The starting design is a nanobody modelled against a Bacterial toxin 35 domain-containing protein from Bacillota, with its CDR3 loop lying along a target strand.

Starting design: QVQLQESGGGLVQAGGSLRLSCAVSGSISSITTMGWYRQAPGKQREFVASISRNGYTRYRDSVKGRFTISRDNAKNTVYLQMNSLKPEDTAVYYCNATEAELQDLEIKGNYWGQGTQVTVSS

Target: MEVKKSNHHWEKLVPDKNWGKIKEMIIDVVQNGADIPYKSVSSRVKMVNGYLVQVTYKKLPDGTIRISDAWVK

Numbering runs sequentially along each chain, without an antibody scheme. Binder Leu105 and Ile107 form backbone hydrogen bonds with target Ile67 and Ile65, while CDR1 and CDR2 meet the target helix carrying Glu24 and Asp28. All structures and outcomes here are computed, with nothing measured in a lab.

## Design 1

Problem: What do Leu105Val and Glu106Pro do in CDR3?

Solution: The design is a far poorer predicted binder, with no reliable pose. Leu105 rests against target Met1, Val3, Trp19, Lys23 and Ile67, and Glu106 forms a salt bridge with target Arg66. Valine may fall short, while proline removes the charge and could distort the strand pairing.

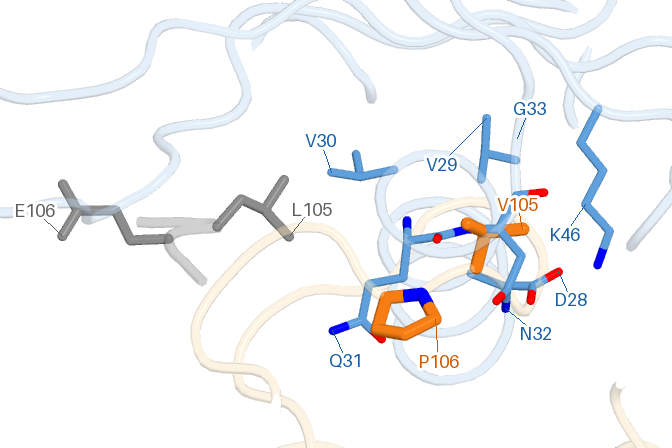
Leu105Val and Glu106Pro are overlaid on the earlier pose, with old side chains gray, new ones orange and target residues, including Val30, Gln31 and Asn32, blue. In every panel, a dashed line is a polar contact in that particular model; the text counts only contacts that most of the models share.

## Design 2

Problem: How does Thr32Met in CDR1 fare with Lys108Asp in CDR3?

Solution: It comes out far behind in the prediction and cannot be placed confidently. Thr32 only grazes target Ile27, and Lys108 leans on target Thr64. Added bulk or reversed charge may matter, but these modest contacts do not explain the loss.

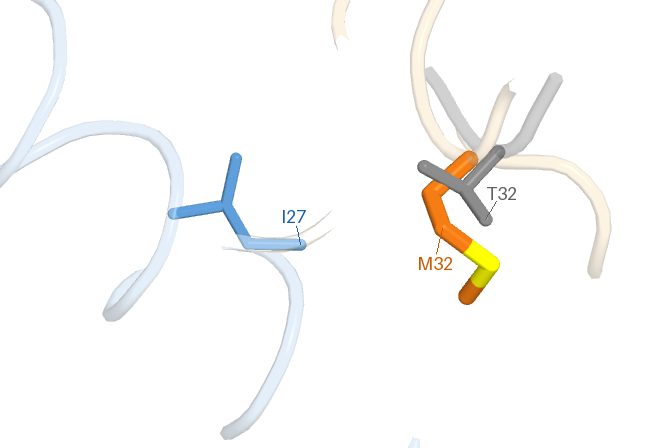
Thr32Met is overlaid on the earlier pose beside target Ile27.

## Design 3

Problem: What follows from Leu105Arg and Asn110Gln in CDR3?

Solution: Binding is predicted to be much weaker, and the pose is uncertain. Arginine brings charge to leucine's largely nonpolar patch, plausibly a poor match. The longer glutamine may also disturb Asn110's hydrogen bond to target Gln31.

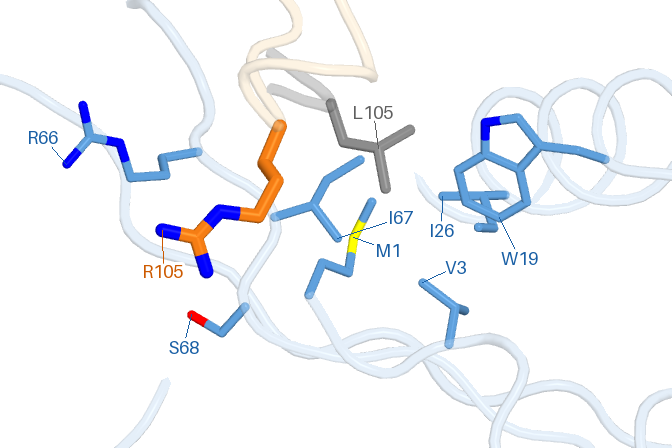
Leu105Arg appears with target residues including Val3, Trp19 and Ile67.

## Design 4

Problem: What happens with Thr33Tyr in CDR1 and Ile107Tyr in CDR3?

Solution: This is expected to be a much stronger binder, and it becomes the working design. Tyr107 keeps isoleucine's backbone bond and contact with target Val30, and also packs against target Ile27, Gln31 and Ile65. Tyr33 still touches target Glu24, without threonine's hydrogen bond. Broader ring packing may outweigh contacts lost elsewhere, though neither change can be credited alone.

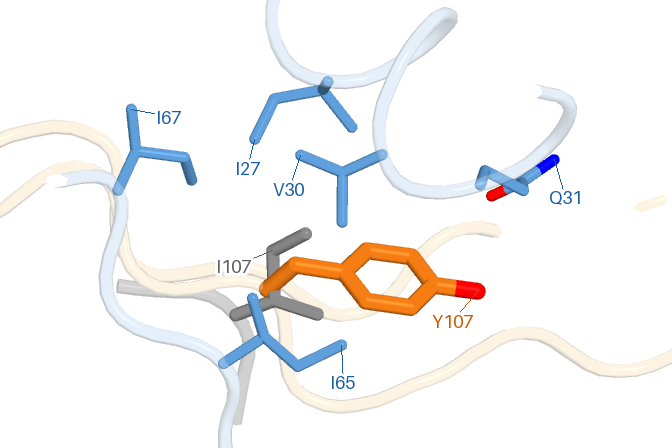
Ile107Tyr is shown with target Ile27, Val30, Gln31, Ile65 and Ile67.

## Design 5

Problem: How do different rings, Tyr33Phe and Tyr107His, compare?

Solution: By the model, the design is far less likely to bind, and no dependable pose emerges. Phenylalanine removes a hydroxyl near target Glu24. The smaller, more polar histidine may cover target Ile27 and Val30 less well.

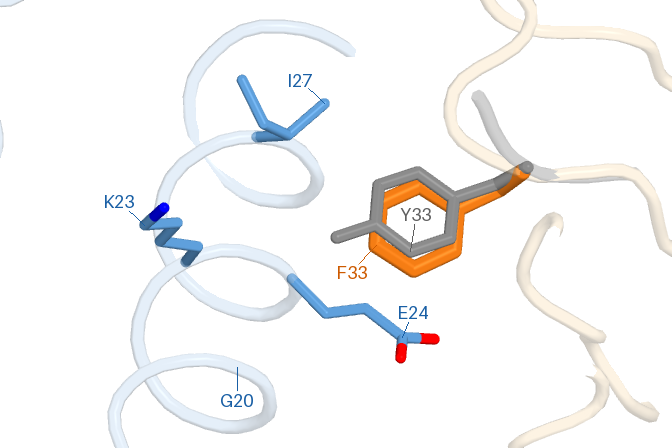
Tyr33Phe is overlaid on the earlier pose near target Gly20, Lys23, Glu24 and Ile27.

## Design 6

Problem: What does Tyr33Thr do alongside Tyr56Glu in CDR2?

Solution: The pair gives a much poorer predicted binder. Tyr33 and Tyr56 lie against target Glu24 and Lys21 respectively, and neither replacement holds a steady contact. Glutamate may also be unwelcome near the helix's acidic residues.

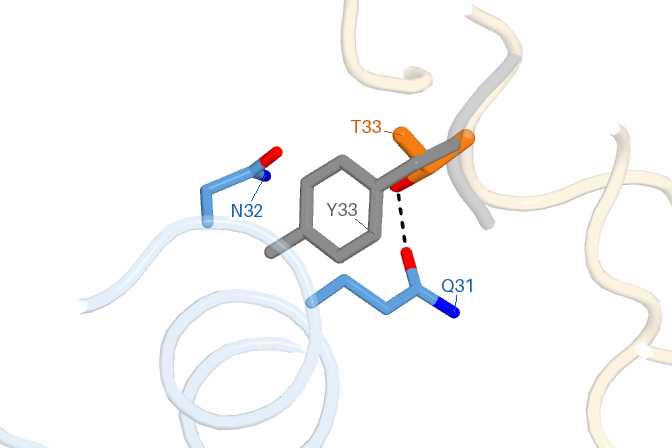
Tyr33Thr is shown with target Gln31 and Asn32, the old binder overlaid on the new pose.

## Design 7

Problem: What is the effect of Tyr33Arg with Arg58Trp in CDR2?

Solution: The design is predicted to bind far more weakly. Both old residues touch target Glu24. Arg33 now forms a salt bridge with it, and Trp58 meets target Gly20 and Lys21. However, the pose shifts, separating Tyr107 from target Val30, Thr98 from target Gln31 and Tyr56 from target Lys21, which may cost more than the bridge supplies.

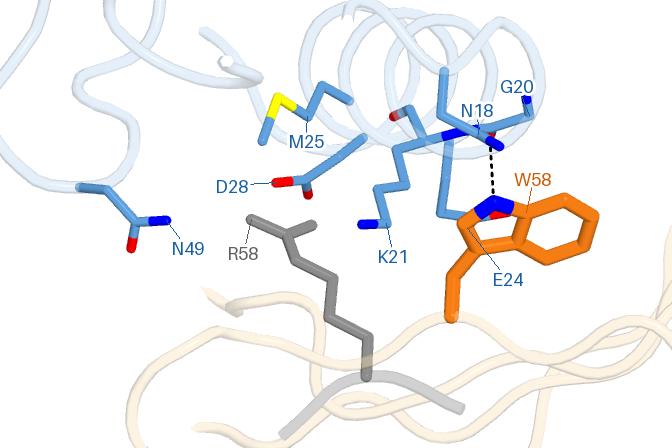
Arg58Trp appears with target residues including Gly20, Lys21, Glu24 and Asp28.

## Design 8

Problem: Where do Ser50Thr in CDR2 and Thr98Val in CDR3 lead?

Solution: The result comes out ahead in the prediction and becomes the working design. Position 50 trades a hydrogen bond to target Glu24 for packing. Val98 loses threonine's hydrogen bond to target Gln31, only brushing that residue and target Ile27. Contacts alone do not explain the gain, though less polar side chains may be easier to bury here.

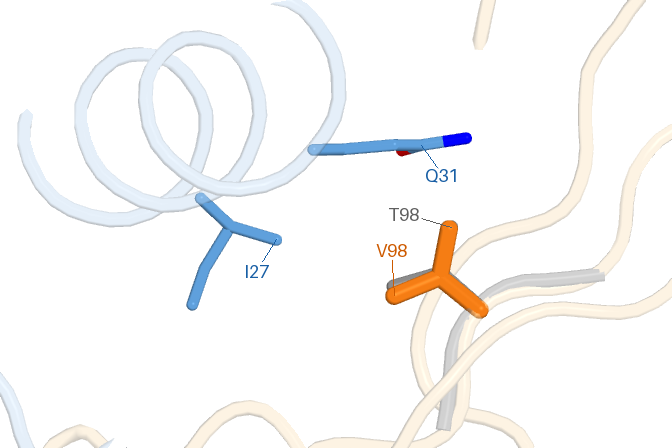
Thr98Val is shown beside target Ile27 and Gln31.

## Design 9

Problem: How does Tyr56Pro fare with Asn96Leu at the base of CDR3?

Solution: A much weaker binder is expected, with no trustworthy pose. Leucine's side chain cannot reproduce Asn96's hydrogen bond to target Gln31. Tyr56 now only skims target Asn18, but proline could reshape CDR2.

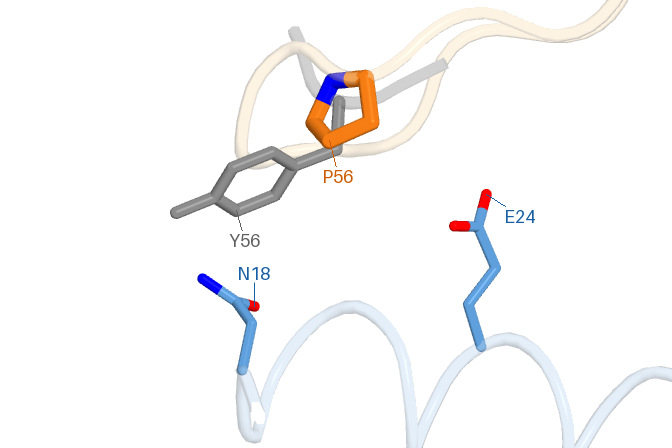
Tyr56Pro appears with target Asn18 and Glu24.

## Design 10

Problem: What do Tyr56Ala and Leu105Lys do together?

Solution: They put the design far behind in the prediction, its placement unresolved. Alanine removes a ring with little target contact. Lysine, like arginine earlier, puts charge where leucine meets target Trp19 and Ile67, a likely mismatch.

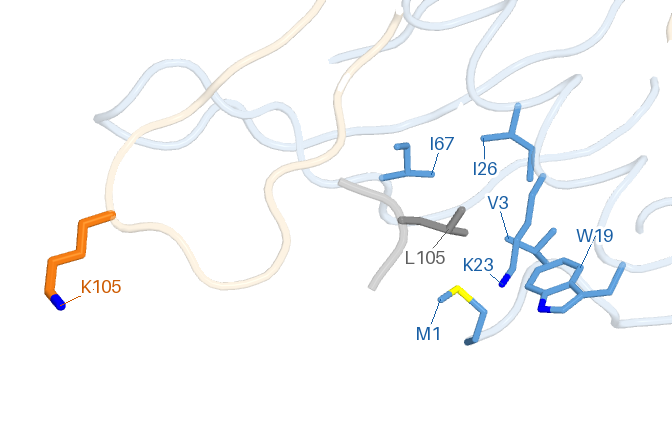
Leu105Lys is overlaid on the earlier pose among target residues including Trp19, Lys23 and Ile67.

## Design 11

Problem: What comes of Leu102Val and Asp104Glu in CDR3?

Solution: The model makes binding far less likely. Val102 still touches target Lys23 but lacks the hydrogen bond from Leu102's backbone, and Glu104 loses aspartate's faint contact with target Arg66. Valine branches close to the backbone, which may alter the loop's shape.

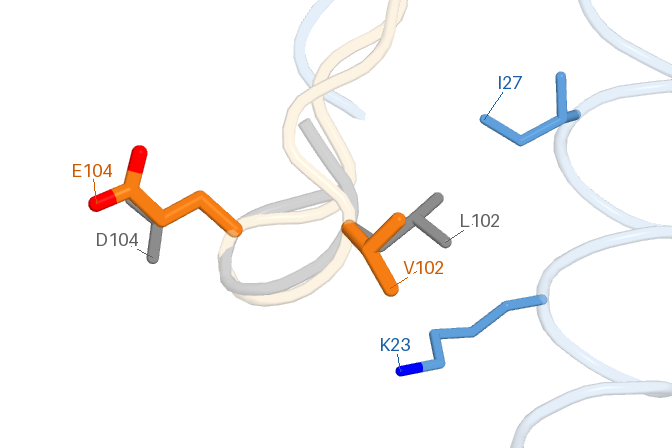
Leu102Val and Asp104Glu are shown with target Lys23 and Ile27.

## Design 12

Problem: How do Ile28Leu and Met34Leu in CDR1 affect the design?

Solution: It is predicted to bind more tightly, and both changes join the working design. Neither position contacts the target steadily, before or after, so contacts offer no explanation. Packing within the nanobody could be involved.

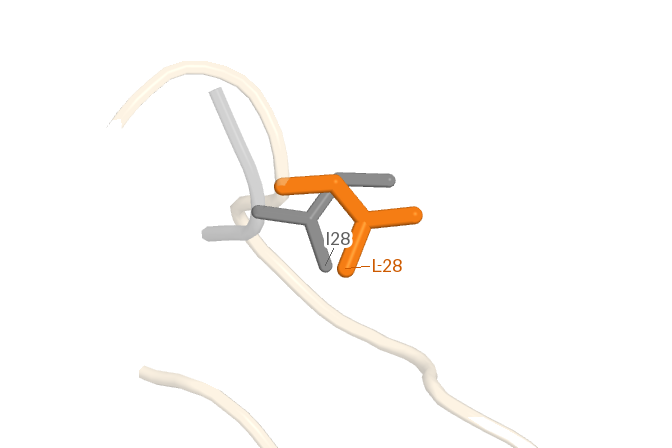
Ile28Leu is shown with no target residue near enough to draw.

## Design 13

Problem: What happens when Tyr59Phe in CDR2 accompanies Tyr107Ile?

Solution: This is a far poorer predicted binder. Ile107 keeps the backbone bond and touches target Ile27 and Val30, but loses the ring's packing against target Gln31 and Ile65. That shorter reach may matter, even though Asn110 gains a hydrogen bond to target Gln31. Phe59 also loses a glancing contact with target Asn49.

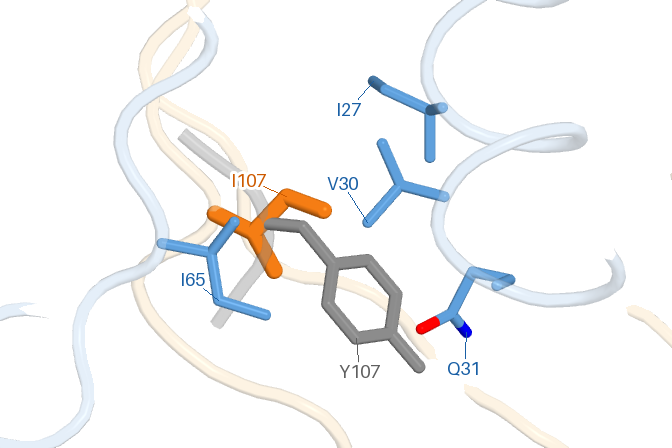
Tyr107Ile appears with target Ile27, Val30, Gln31 and Ile65.

## Design 14

Problem: What do Thr50Ser and Tyr56Lys do in CDR2?

Solution: Much weaker binding is predicted, without a convincing pose. Serine removes a methyl group from a residue packed against target Glu24. Tyr56 has no steady target contact by now, so any cost of replacing it may be indirect.

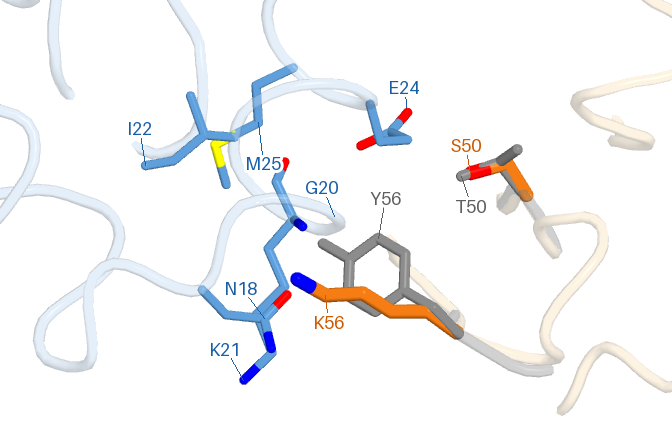
Tyr56Lys and Thr50Ser are overlaid on the earlier pose near target residues including Lys21, Glu24 and Met25.

## Design 15

Problem: How does Tyr56Asn fare with Leu102Met?

Solution: The design falls far behind in the prediction and finds no reliable placement. Leu102 holds target Lys23 through packing and a backbone hydrogen bond, which flexible methionine may support less well. Losing the Tyr56 ring could also contribute.

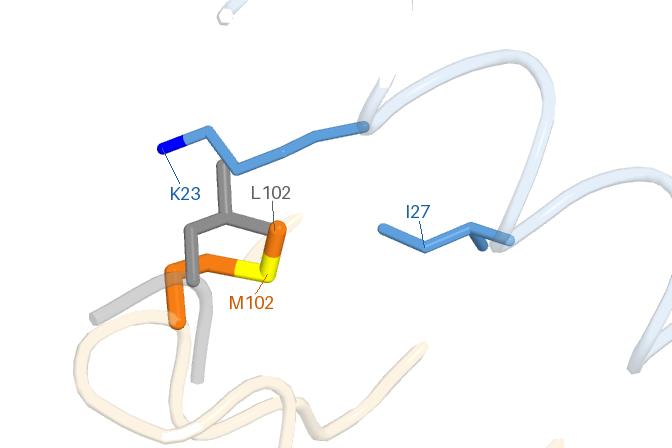
Leu102Met is shown beside target Lys23 and Ile27.

## Design 16

Problem: What results from Arg58Ser and Lys108Arg?

Solution: The design is expected to be a far weaker binder. Arg58 forms salt bridges with target Glu24 and Asp28 and lies against target Met25, whereas Ser58 hydrogen bonds to target Lys46. Position 108 grazes target Thr64 either way. Lost charge pairing is the likelier cause, despite new hydrogen bonds from Tyr107 and Asn110 to target Gln31.

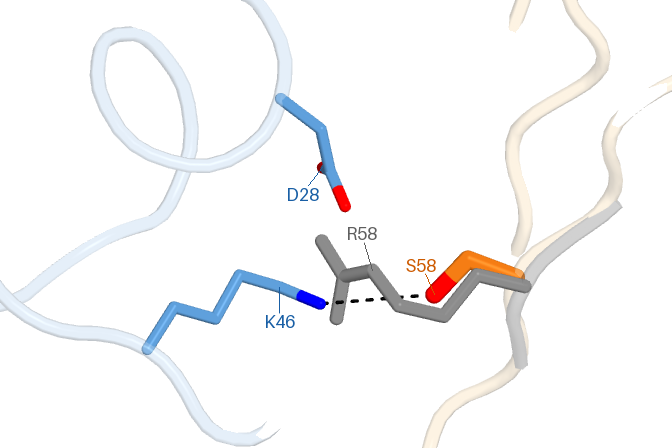
Arg58Ser is shown with target Asp28 and Lys46, the old binder overlaid on the new pose.

## The final design

Design 12 is the best overall, a far better predicted binder than the start, with a confidently modelled interface. It carries Ile28Leu, Thr33Tyr, Met34Leu, Ser50Thr, Thr98Val and Ile107Tyr.

Final sequence: QVQLQESGGGLVQAGGSLRLSCAVSGSLSSITYLGWYRQAPGKQREFVATISRNGYTRYRDSVKGRFTISRDNAKNTVYLQMNSLKPEDTAVYYCNAVEAELQDLEYKGNYWGQGTQVTVSS

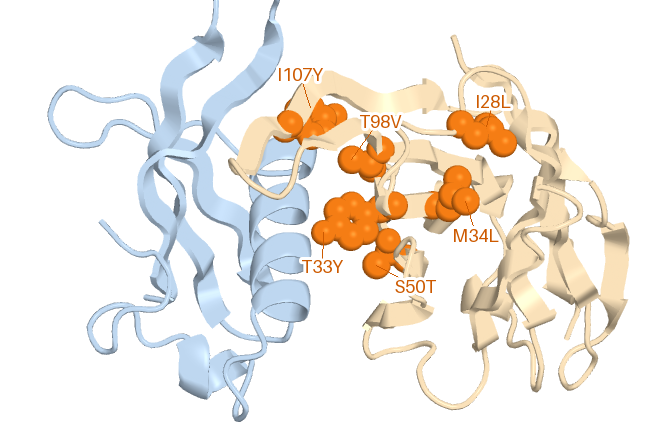
The final complex shows the target in pale blue and the binder in pale orange, with side chains that differ from the start as orange spheres.

## What this target wants

Because changes come in pairs, preferences at single positions are inferences. The predictions favor a CDR3 backbone paired with target Ile65 and Ile67. That stretch carries leucine at 105 against target Trp19, glutamate at 106 facing target Arg66, and tyrosine at 107 spanning target Ile27, Val30 and Gln31.

Along the target helix, they favor positively charged binder Arg58 opposite target Glu24 and Asp28, with binder Tyr33 and Thr50 packed against that glutamate. Binder Leu102 holds target Lys23, while binder Asn96 and framework Tyr37 hydrogen bond to target Gln31 and Asn32.

The predictions disfavor designs with charge or a shorter side chain at binder position 105, proline at 106, smaller residues at 107, or replacements for Tyr33, Arg58 or Leu102. Every design replacing Tyr56 also falls far behind, so keeping it is prudent despite its lack of steady contact in the final model.